# Reading a minibinder interface, replacement by replacement

The target is a bacterial DUF1684 domain-containing protein: MQVQEFTDKVSFQMQTSTGDVREYQKYGKFKFVVEGIEAELTIYENEHGFFLPFIDSLAGKETYPAGRYLEPEPSAGDYFFIDFNLAYNPYCAYNEKWSCPLTPAENRLKVPIRAGEKLFHE

The starting design is an 82-residue minibinder: QNRLLTPREARRVEILIRQIIKQVQFGMAELDDESIAALRSVDVEGMTVDEMEEFFREISEKNGHGDAMVLMFRNVMRQLRQ

Predicted starting complex, target first:
Amino acid sequence: MQVQEFTDKVSFQMQTSTGDVREYQKYGKFKFVVEGIEAELTIYENEHGFFLPFIDSLAGKETYPAGRYLEPEPSAGDYFFIDFNLAYNPYCAYNEKWSCPLTPAENRLKVPIRAGEKLFHE
Amino acid sequence: QNRLLTPREARRVEILIRQIIKQVQFGMAELDDESIAALRSVDVEGMTVDEMEEFFREISEKNGHGDAMVLMFRNVMRQLRQ
């Protein structure tokens, strides 16, 4: 995926499931097409790497209600390796004790992302 | 089940391990240093399904996570069969 890096890396206060707030920077955005529909996501960054929280339109039905995560990997130039087959449920889906970033409003998609980890069932 | 993980399953489990370590690095969960070292060094391709599950169970329980990592492993394995 070709990522449009922001010239101003705005600090972003990432809310979490336990009420903590964690510092990220908005790194950039990318556009993609899924099932014939154009969509856009913002990639975040902190001292530990790149982070992509997102919620798709299947949330609560087929995908985890609070959204899923990816860690985009930089490639050549302004390209990132972003594979939705690697989308995974937050640790909090399996143990509510832990503190997980809540997906920012801008990354709440109106389209389905059918790839990746599905809603956990016992 | 005491069968070896398939290459596809092993690759996916290696990804799960990396995702767990990343979540620890991002402060979303806590594991002790021994558990992180074990996750970084495990030879997944040489494991059976039962051995891999027990590996995750031991780490999960040792760190106060209950069966969280076992459930994560089972969800990944279930989806590969689909």

The site is rich in aromatic residues. Binder helix 1 and the following loop meet target H48, F51, E71, Y88 and W98. Binder helix 4 runs past target Y91 and Y94 toward the loop containing E117, K118 and F120.

All structures here are computed, and the effect of each replacement is inferred from predictions rather than measured. Each variant is built on and compared with the baseline, the best design so far.

## 1. I15L/F26W/E30S/Q79E

Binder I15 touches target L86, F26 sits among target Y24, N46, H48, G49 and F51, and E30 rests on target W98. Binder Q79 hydrogen-bonds to the backbone of target G116 and K118.

In this variant, the predicted interaction is weakened, and the baseline stays. Binder L15 and S30 keep the old contacts, W26 adds target F50, and E79 loses the bond to target G116. That loss may matter, but no replacement is tested alone.

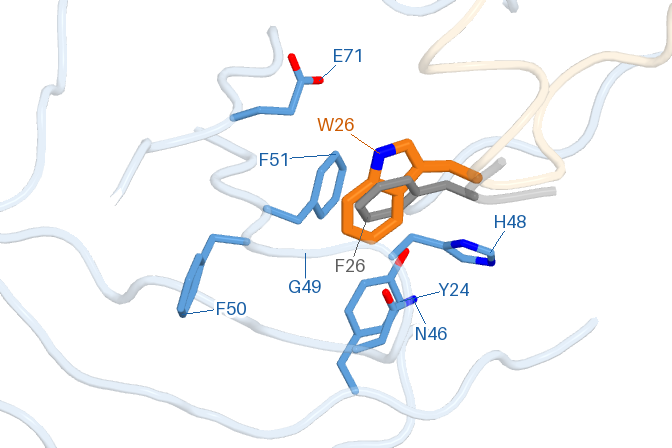
F26W near target Y24, H48, F50 and F51, with the old side chain gray, the new one orange and target residues blue. Throughout, dashed lines are the polar contacts of just the one model drawn; some don't hold up in repeat predictions, and the text doesn't count them.

## 2. H65Q/N75H

Binder H65, in a loop, hydrogen-bonds to target Y91, touches W98 and bonds through its backbone to N95. Binder N75, on helix 4, hydrogen-bonds to target Y94, E117 and the K118 backbone, and touches F120.

The prediction flags a possible affinity gain, and both replacements enter the baseline. Binder Q65 keeps the contacts with target Y91 and W98 but not N95. Binder H75 keeps the backbone bond and lies against target Y94, E117 and F120. A ring may suit these aromatic neighbors better than a small amide, though either replacement could be responsible.

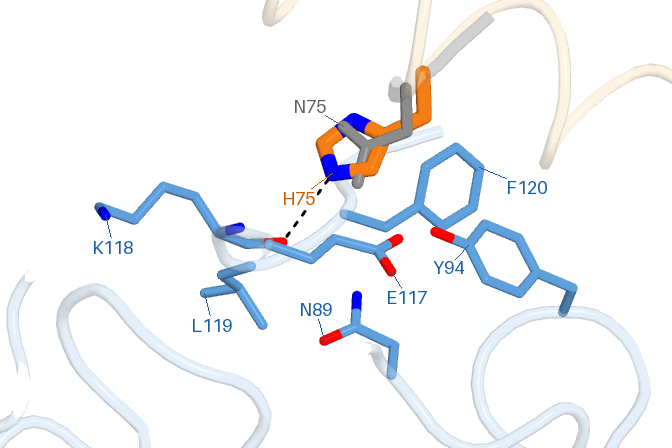
N75H with target Y94, E117, K118 and F120.

## 3. Q23R/F26R/E30P

On helix 1, binder Q23 touches target Y88 and Y91 and bonds to the Y91 backbone. Binder F26 contacts target N46, H48 and F51, with a backbone bond to R22. Binder E30, in the loop, touches target W98.

Once these are introduced, the design is predicted to bind more tightly and becomes the baseline. Binder R23 touches only target Y88. Binder R26 hydrogen-bonds to the backbone of target H48 and F50 and lies beside E71, while P30 meets both target Y91 and W98.

Elsewhere, binder K22 gains a salt bridge to target E73, M28 a backbone bond to target W98, and Q65 a hydrogen bond to target N95. Binder I15 and Q19 let go of the target. Arginine plausibly suits backbone carbonyls beside an acidic residue, and proline may steady the loop, but the credit belongs to the group.

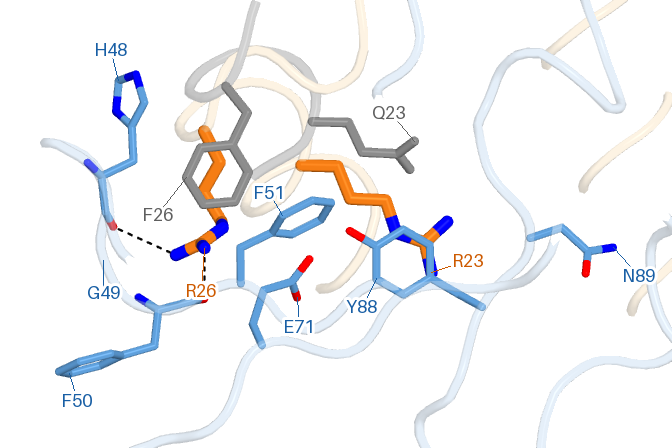
F26R and Q23R with target H48, F50, E71 and Y88.

## 4. P30K

Binder P30 rests against the rings of target Y91 and W98.

The replacement renders the modelled binder far less sticky, and proline stays. Binder K30 touches only target W98, and R26 loses its bond to the target H48 backbone. Binder Q19 returns to target L86 and Y88. Such distant changes suggest that proline both fits the rings and helps hold the binder in position.

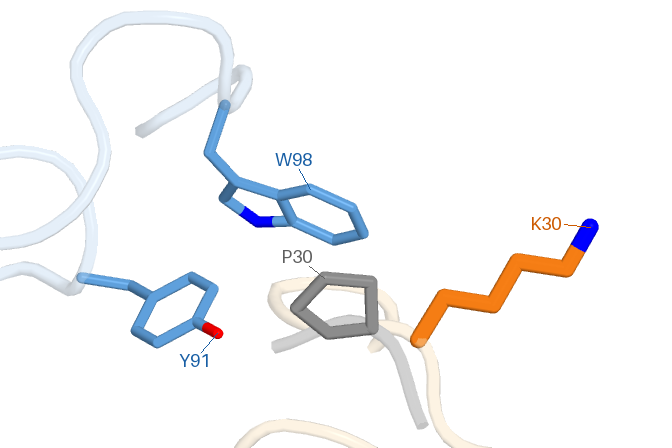
P30K beside target Y91 and W98.

## 5. A29M

Binder A29, in the same loop, touches target Y91 with its methyl group.

As a result of A29M, predicted affinity rises, and M29 joins the baseline. Its partner is still target Y91, which binder M69 no longer touches. The longer side chain probably covers the ring more fully, as methionine often does with aromatics.

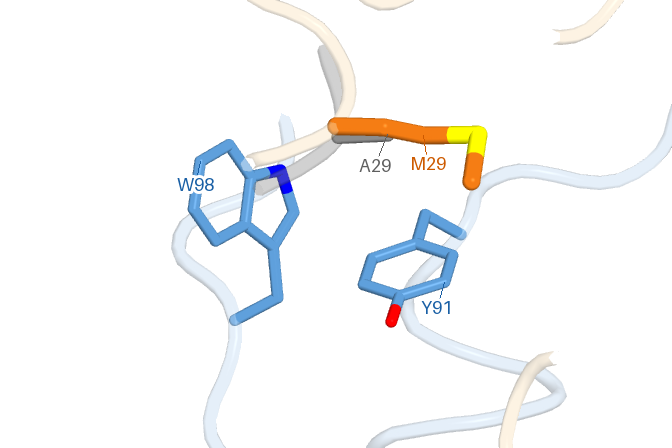
A29M beside target Y91 and W98.

## 6. M29L

Binder M29 lies against target Y91.

In the M29L variant, the computed interaction is weakened, so methionine is kept. Binder L29 still touches target Y91, and M28 adds target Y69, so the contacts do not explain the drop. A flexible, unbranched chain may simply fit the ring better.

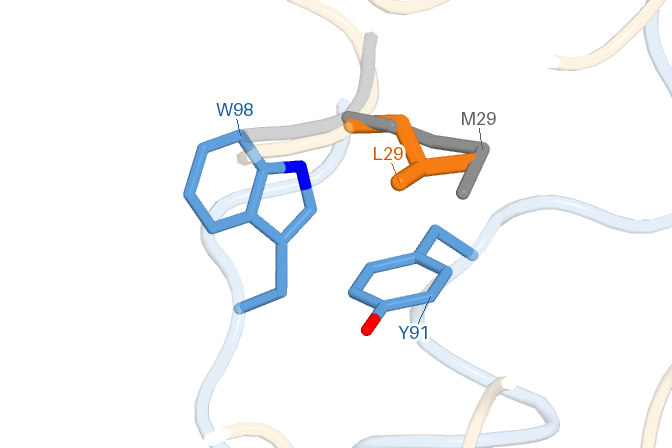
M29L beside target Y91 and W98.

## 7. R23Q/R26Y/Q79L

Binder R23 touches target Y88, and R26 bonds to the backbone of target H48 and F50. Binder Q79 bonds to the target K118 backbone.

The prediction flags a large possible affinity loss, and the baseline is unchanged. Binder Q23 regains its bond to the target Y91 backbone. Binder Y26 keeps the bond to target F50 but loses both the H48 bond and the E71 contact, and L79 makes no hydrogen bond. Binder I15 and Q19 return to the target as P30 leaves target Y91. This partial return to the starting arrangement may reflect the missing arginines, though Q79L could contribute.

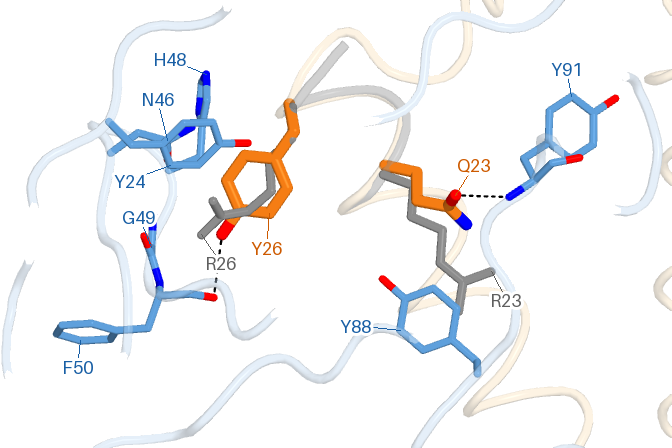
R26Y and R23Q near target H48, F50, Y88 and Y91, with the old binder laid onto the new pose.

## 8. Q65H

Binder Q65 hydrogen-bonds to target Y91 and N95. This replacement restores the starting residue.

Once Q65H is introduced, the design is predicted to be a much weaker binder, and glutamine stays. Binder H65 keeps the bond to target Y91 and touches W98, but loses N95. Binder G27 also loses its backbone bond to target R22, P30 leaves target Y91, and L71 leaves target E122. In this baseline, the flexible amide seems better able to bridge its partners without disturbing the neighboring loop.

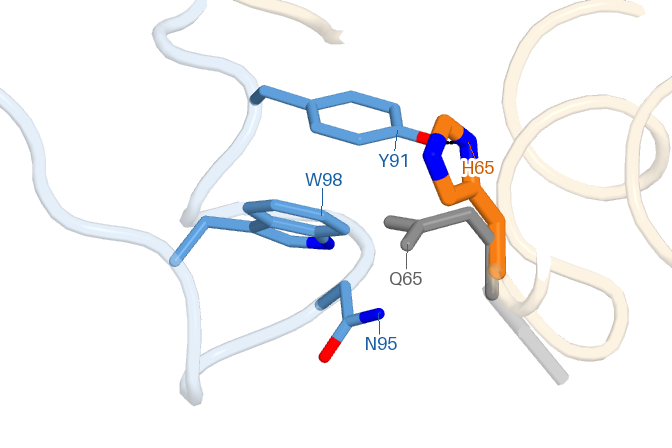
Q65H with target Y91, N95 and W98.

## 9. Q79F

Near the end of helix 4, binder Q79 touches target K118 and bonds to its backbone.

Q79F leaves the binder less sticky in the prediction and is not kept. Binder F79 still touches target K118, but its ring cannot make the hydrogen bond. Nonpolar bulk appears to be a poor substitute beside this exposed backbone.

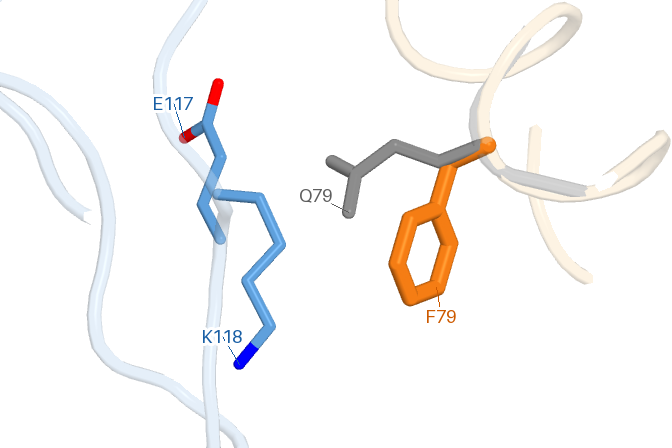
Q79F beside target E117 and K118.

## 10. M28L/L71I

Binder M28, in the loop, touches target F51 and P101 and bonds through its backbone to W98. Binder L71, on helix 4, touches target F120 and E122.

As a result of the pair, expected affinity falls, and the baseline stands. Binder L28 keeps the methionine's contacts, while I71 trades target E122 for Y94. Isoleucine branches close to the backbone and suits helices less well than leucine, which may matter, but a poorer fit of binder L28 is also possible.

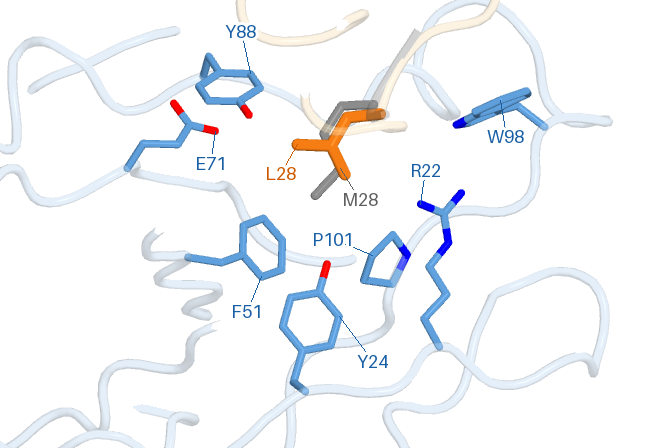
M28L with target F51, W98 and P101.

## 11. R23D/R26H/R78Y

Binder R23 touches target Y88, and R26 bonds to the backbone of target H48 and F50. Binder R78, on helix 4, only grazes target F120 and H121.

In this variant, the predicted interaction is greatly weakened, and nothing is carried forward. Binder D23 hydrogen-bonds to target Y88 but brings a negative charge close to target E71. Binder H26 bonds to target Y24 and N46 in place of the arginine's partners, and Y78 has no lasting contact. Again binder I15 and Q19 return to the target while P30 leaves target Y91. Charge repulsion and the lost backbone bonds are both plausible causes.

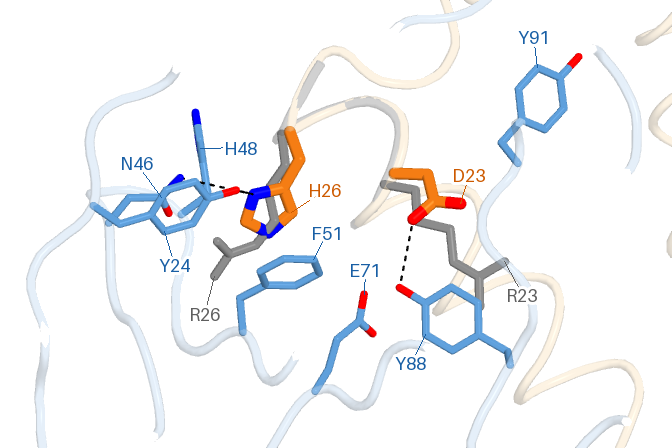
R26H and R23D near target Y24, N46, E71 and Y88, with the old binder laid onto the new pose.

## 12. Q25A

Binder Q25, on helix 1, hydrogen-bonds to target H48 through its own backbone.

The prediction flags little or no change in affinity, and the baseline keeps Q25. Binder A25 makes the same backbone bond, which likely explains why the side chain is dispensable.

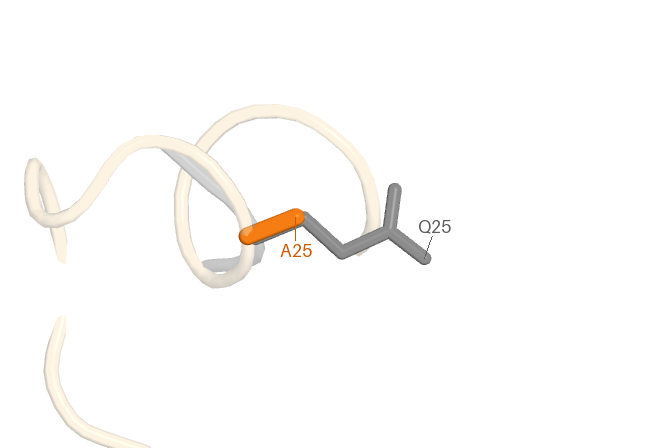
Q25A, with no target residue close enough to be drawn.

## 13. M47Y

Binder M47 lies in a loop and has no persistent contact with the target.

Once M47Y is introduced, predicted binding is about as tight as before, and the baseline stays. Binder Y47 does not engage the target either, as expected away from the interface.

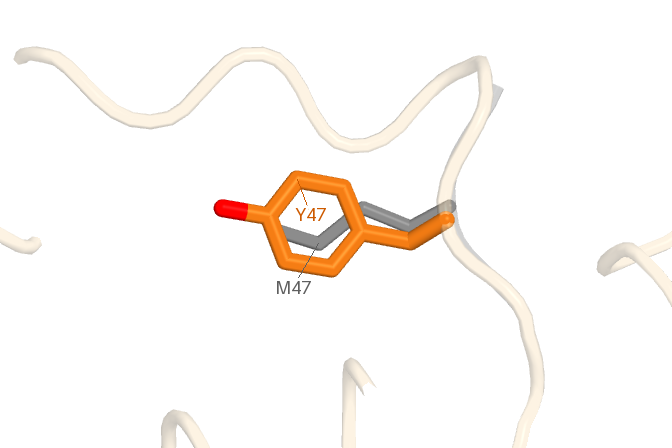
M47Y, with no target residue near enough to appear.

## 14. R23F/R26E/P30M/H75Q

Binder R23 touches target Y88, R26 bonds to the backbone of target H48 and F50, and P30 meets target Y91 and W98. Binder H75 lies against target Y94, E117 and F120 and bonds to the K118 backbone.

Together these render the modelled binder far less sticky, and none is kept. The prediction cannot place the binder reliably, so no new contacts can be read. Reversing the charge near target E71 and removing the proline are reasonable suspects, but this variant cannot separate the causes.

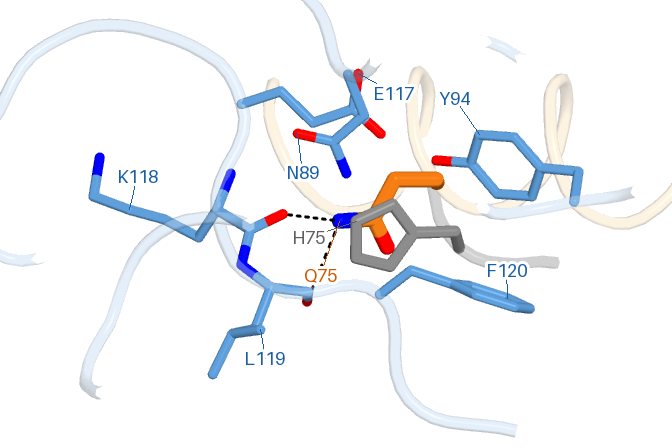
H75Q with target Y94, E117, K118 and F120.

## 15. L71V

Binder L71 touches target F120 and E122.

As a result of L71V, much predicted affinity is lost, and leucine stays. Binder V71 keeps both partners and adds target Y94, while binder H75 loses its contact with that ring. Valine is short and, like isoleucine, branches near the backbone, so it may alter how helix 4 settles on the target.

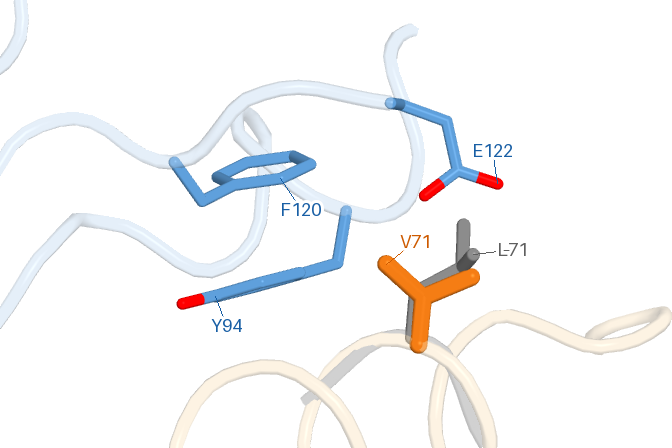
L71V with target Y94, F120 and E122.

## 16. Q25A/R57A/M69L/L71K

Binder Q25 bonds through its backbone to target H48, and L71 touches target F120 and E122. Binder R57, on helix 3, and M69, on helix 4, have no regular contact with the target.

In this variant, the predicted interaction is strengthened, and all four replacements are kept. Binder A25 retains the backbone bond, A57 stays out of contact, and L69 brushes target Y91. Binder K71 lies along target Y94 and F120 and forms a salt bridge with E122. Lysine offers a hydrocarbon stem to the rings and a positive tip to the acid, making it the likeliest contributor, although it is never tested alone.

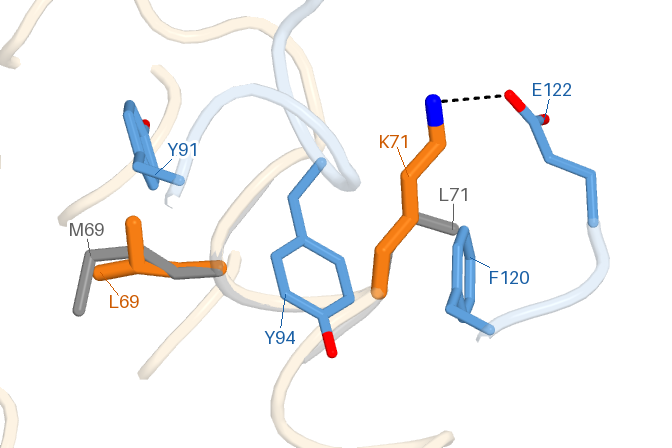
L71K and M69L with target Y91, Y94, F120 and E122.

## What this target wants

The best design overall is variant 16: QNRLLTPREARRVEILIRQIIKRVARGMMPLDDESIAALRSVDVEGMTVDEMEEFFAEISEKNGQGDALVKMFRHVMRQLRQ

It carries Q23R/Q25A/F26R/A29M/E30P/R57A/H65Q/M69L/L71K/N75H. Its modelled interface is confident, and it is predicted to bind far better than the starting design.

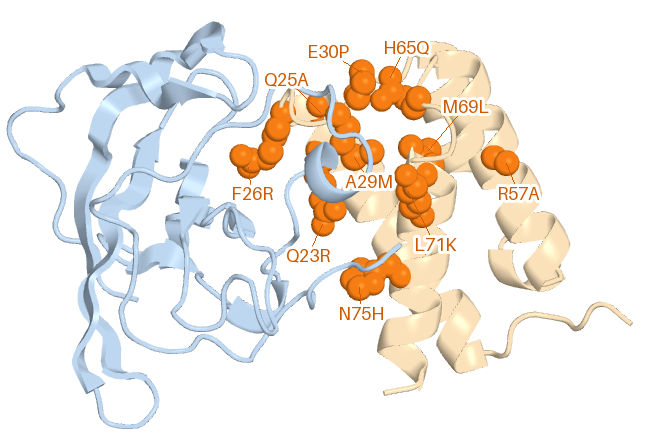
The whole final complex, with the target pale blue, the binder pale orange and side chains that differ from the start as orange spheres.

On helix 1, the predictions favor positive side chains: binder K22 paired with target E73, R23 against target Y88, and R26 reaching the backbone beside target E71. The arginines are only ever changed as part of a group, so their separate roles remain uncertain.

Around target Y91 and W98, single replacements give firmer evidence. They favor methionine at binder position 29, proline at 30 and glutamine at 65, which bridges target Y91 and N95. Binder M28 supplies nonpolar contact with target F51 and P101.

On helix 4, binder A68 and M72 cover target Y91 and Y94 in both the starting and final designs, though neither is varied. The favored design has a long, positively tipped side chain at binder position 71, histidine among the rings at 75, and a hydrogen-bonding amide at 79. The side chains at binder positions 25 and 47 appear to matter little.

The predictions argue against acidic residues near target E71, branching close to the backbone at binder position 71, nonpolar residues at 79, and giving up the proline at 30 or the glutamine at 65.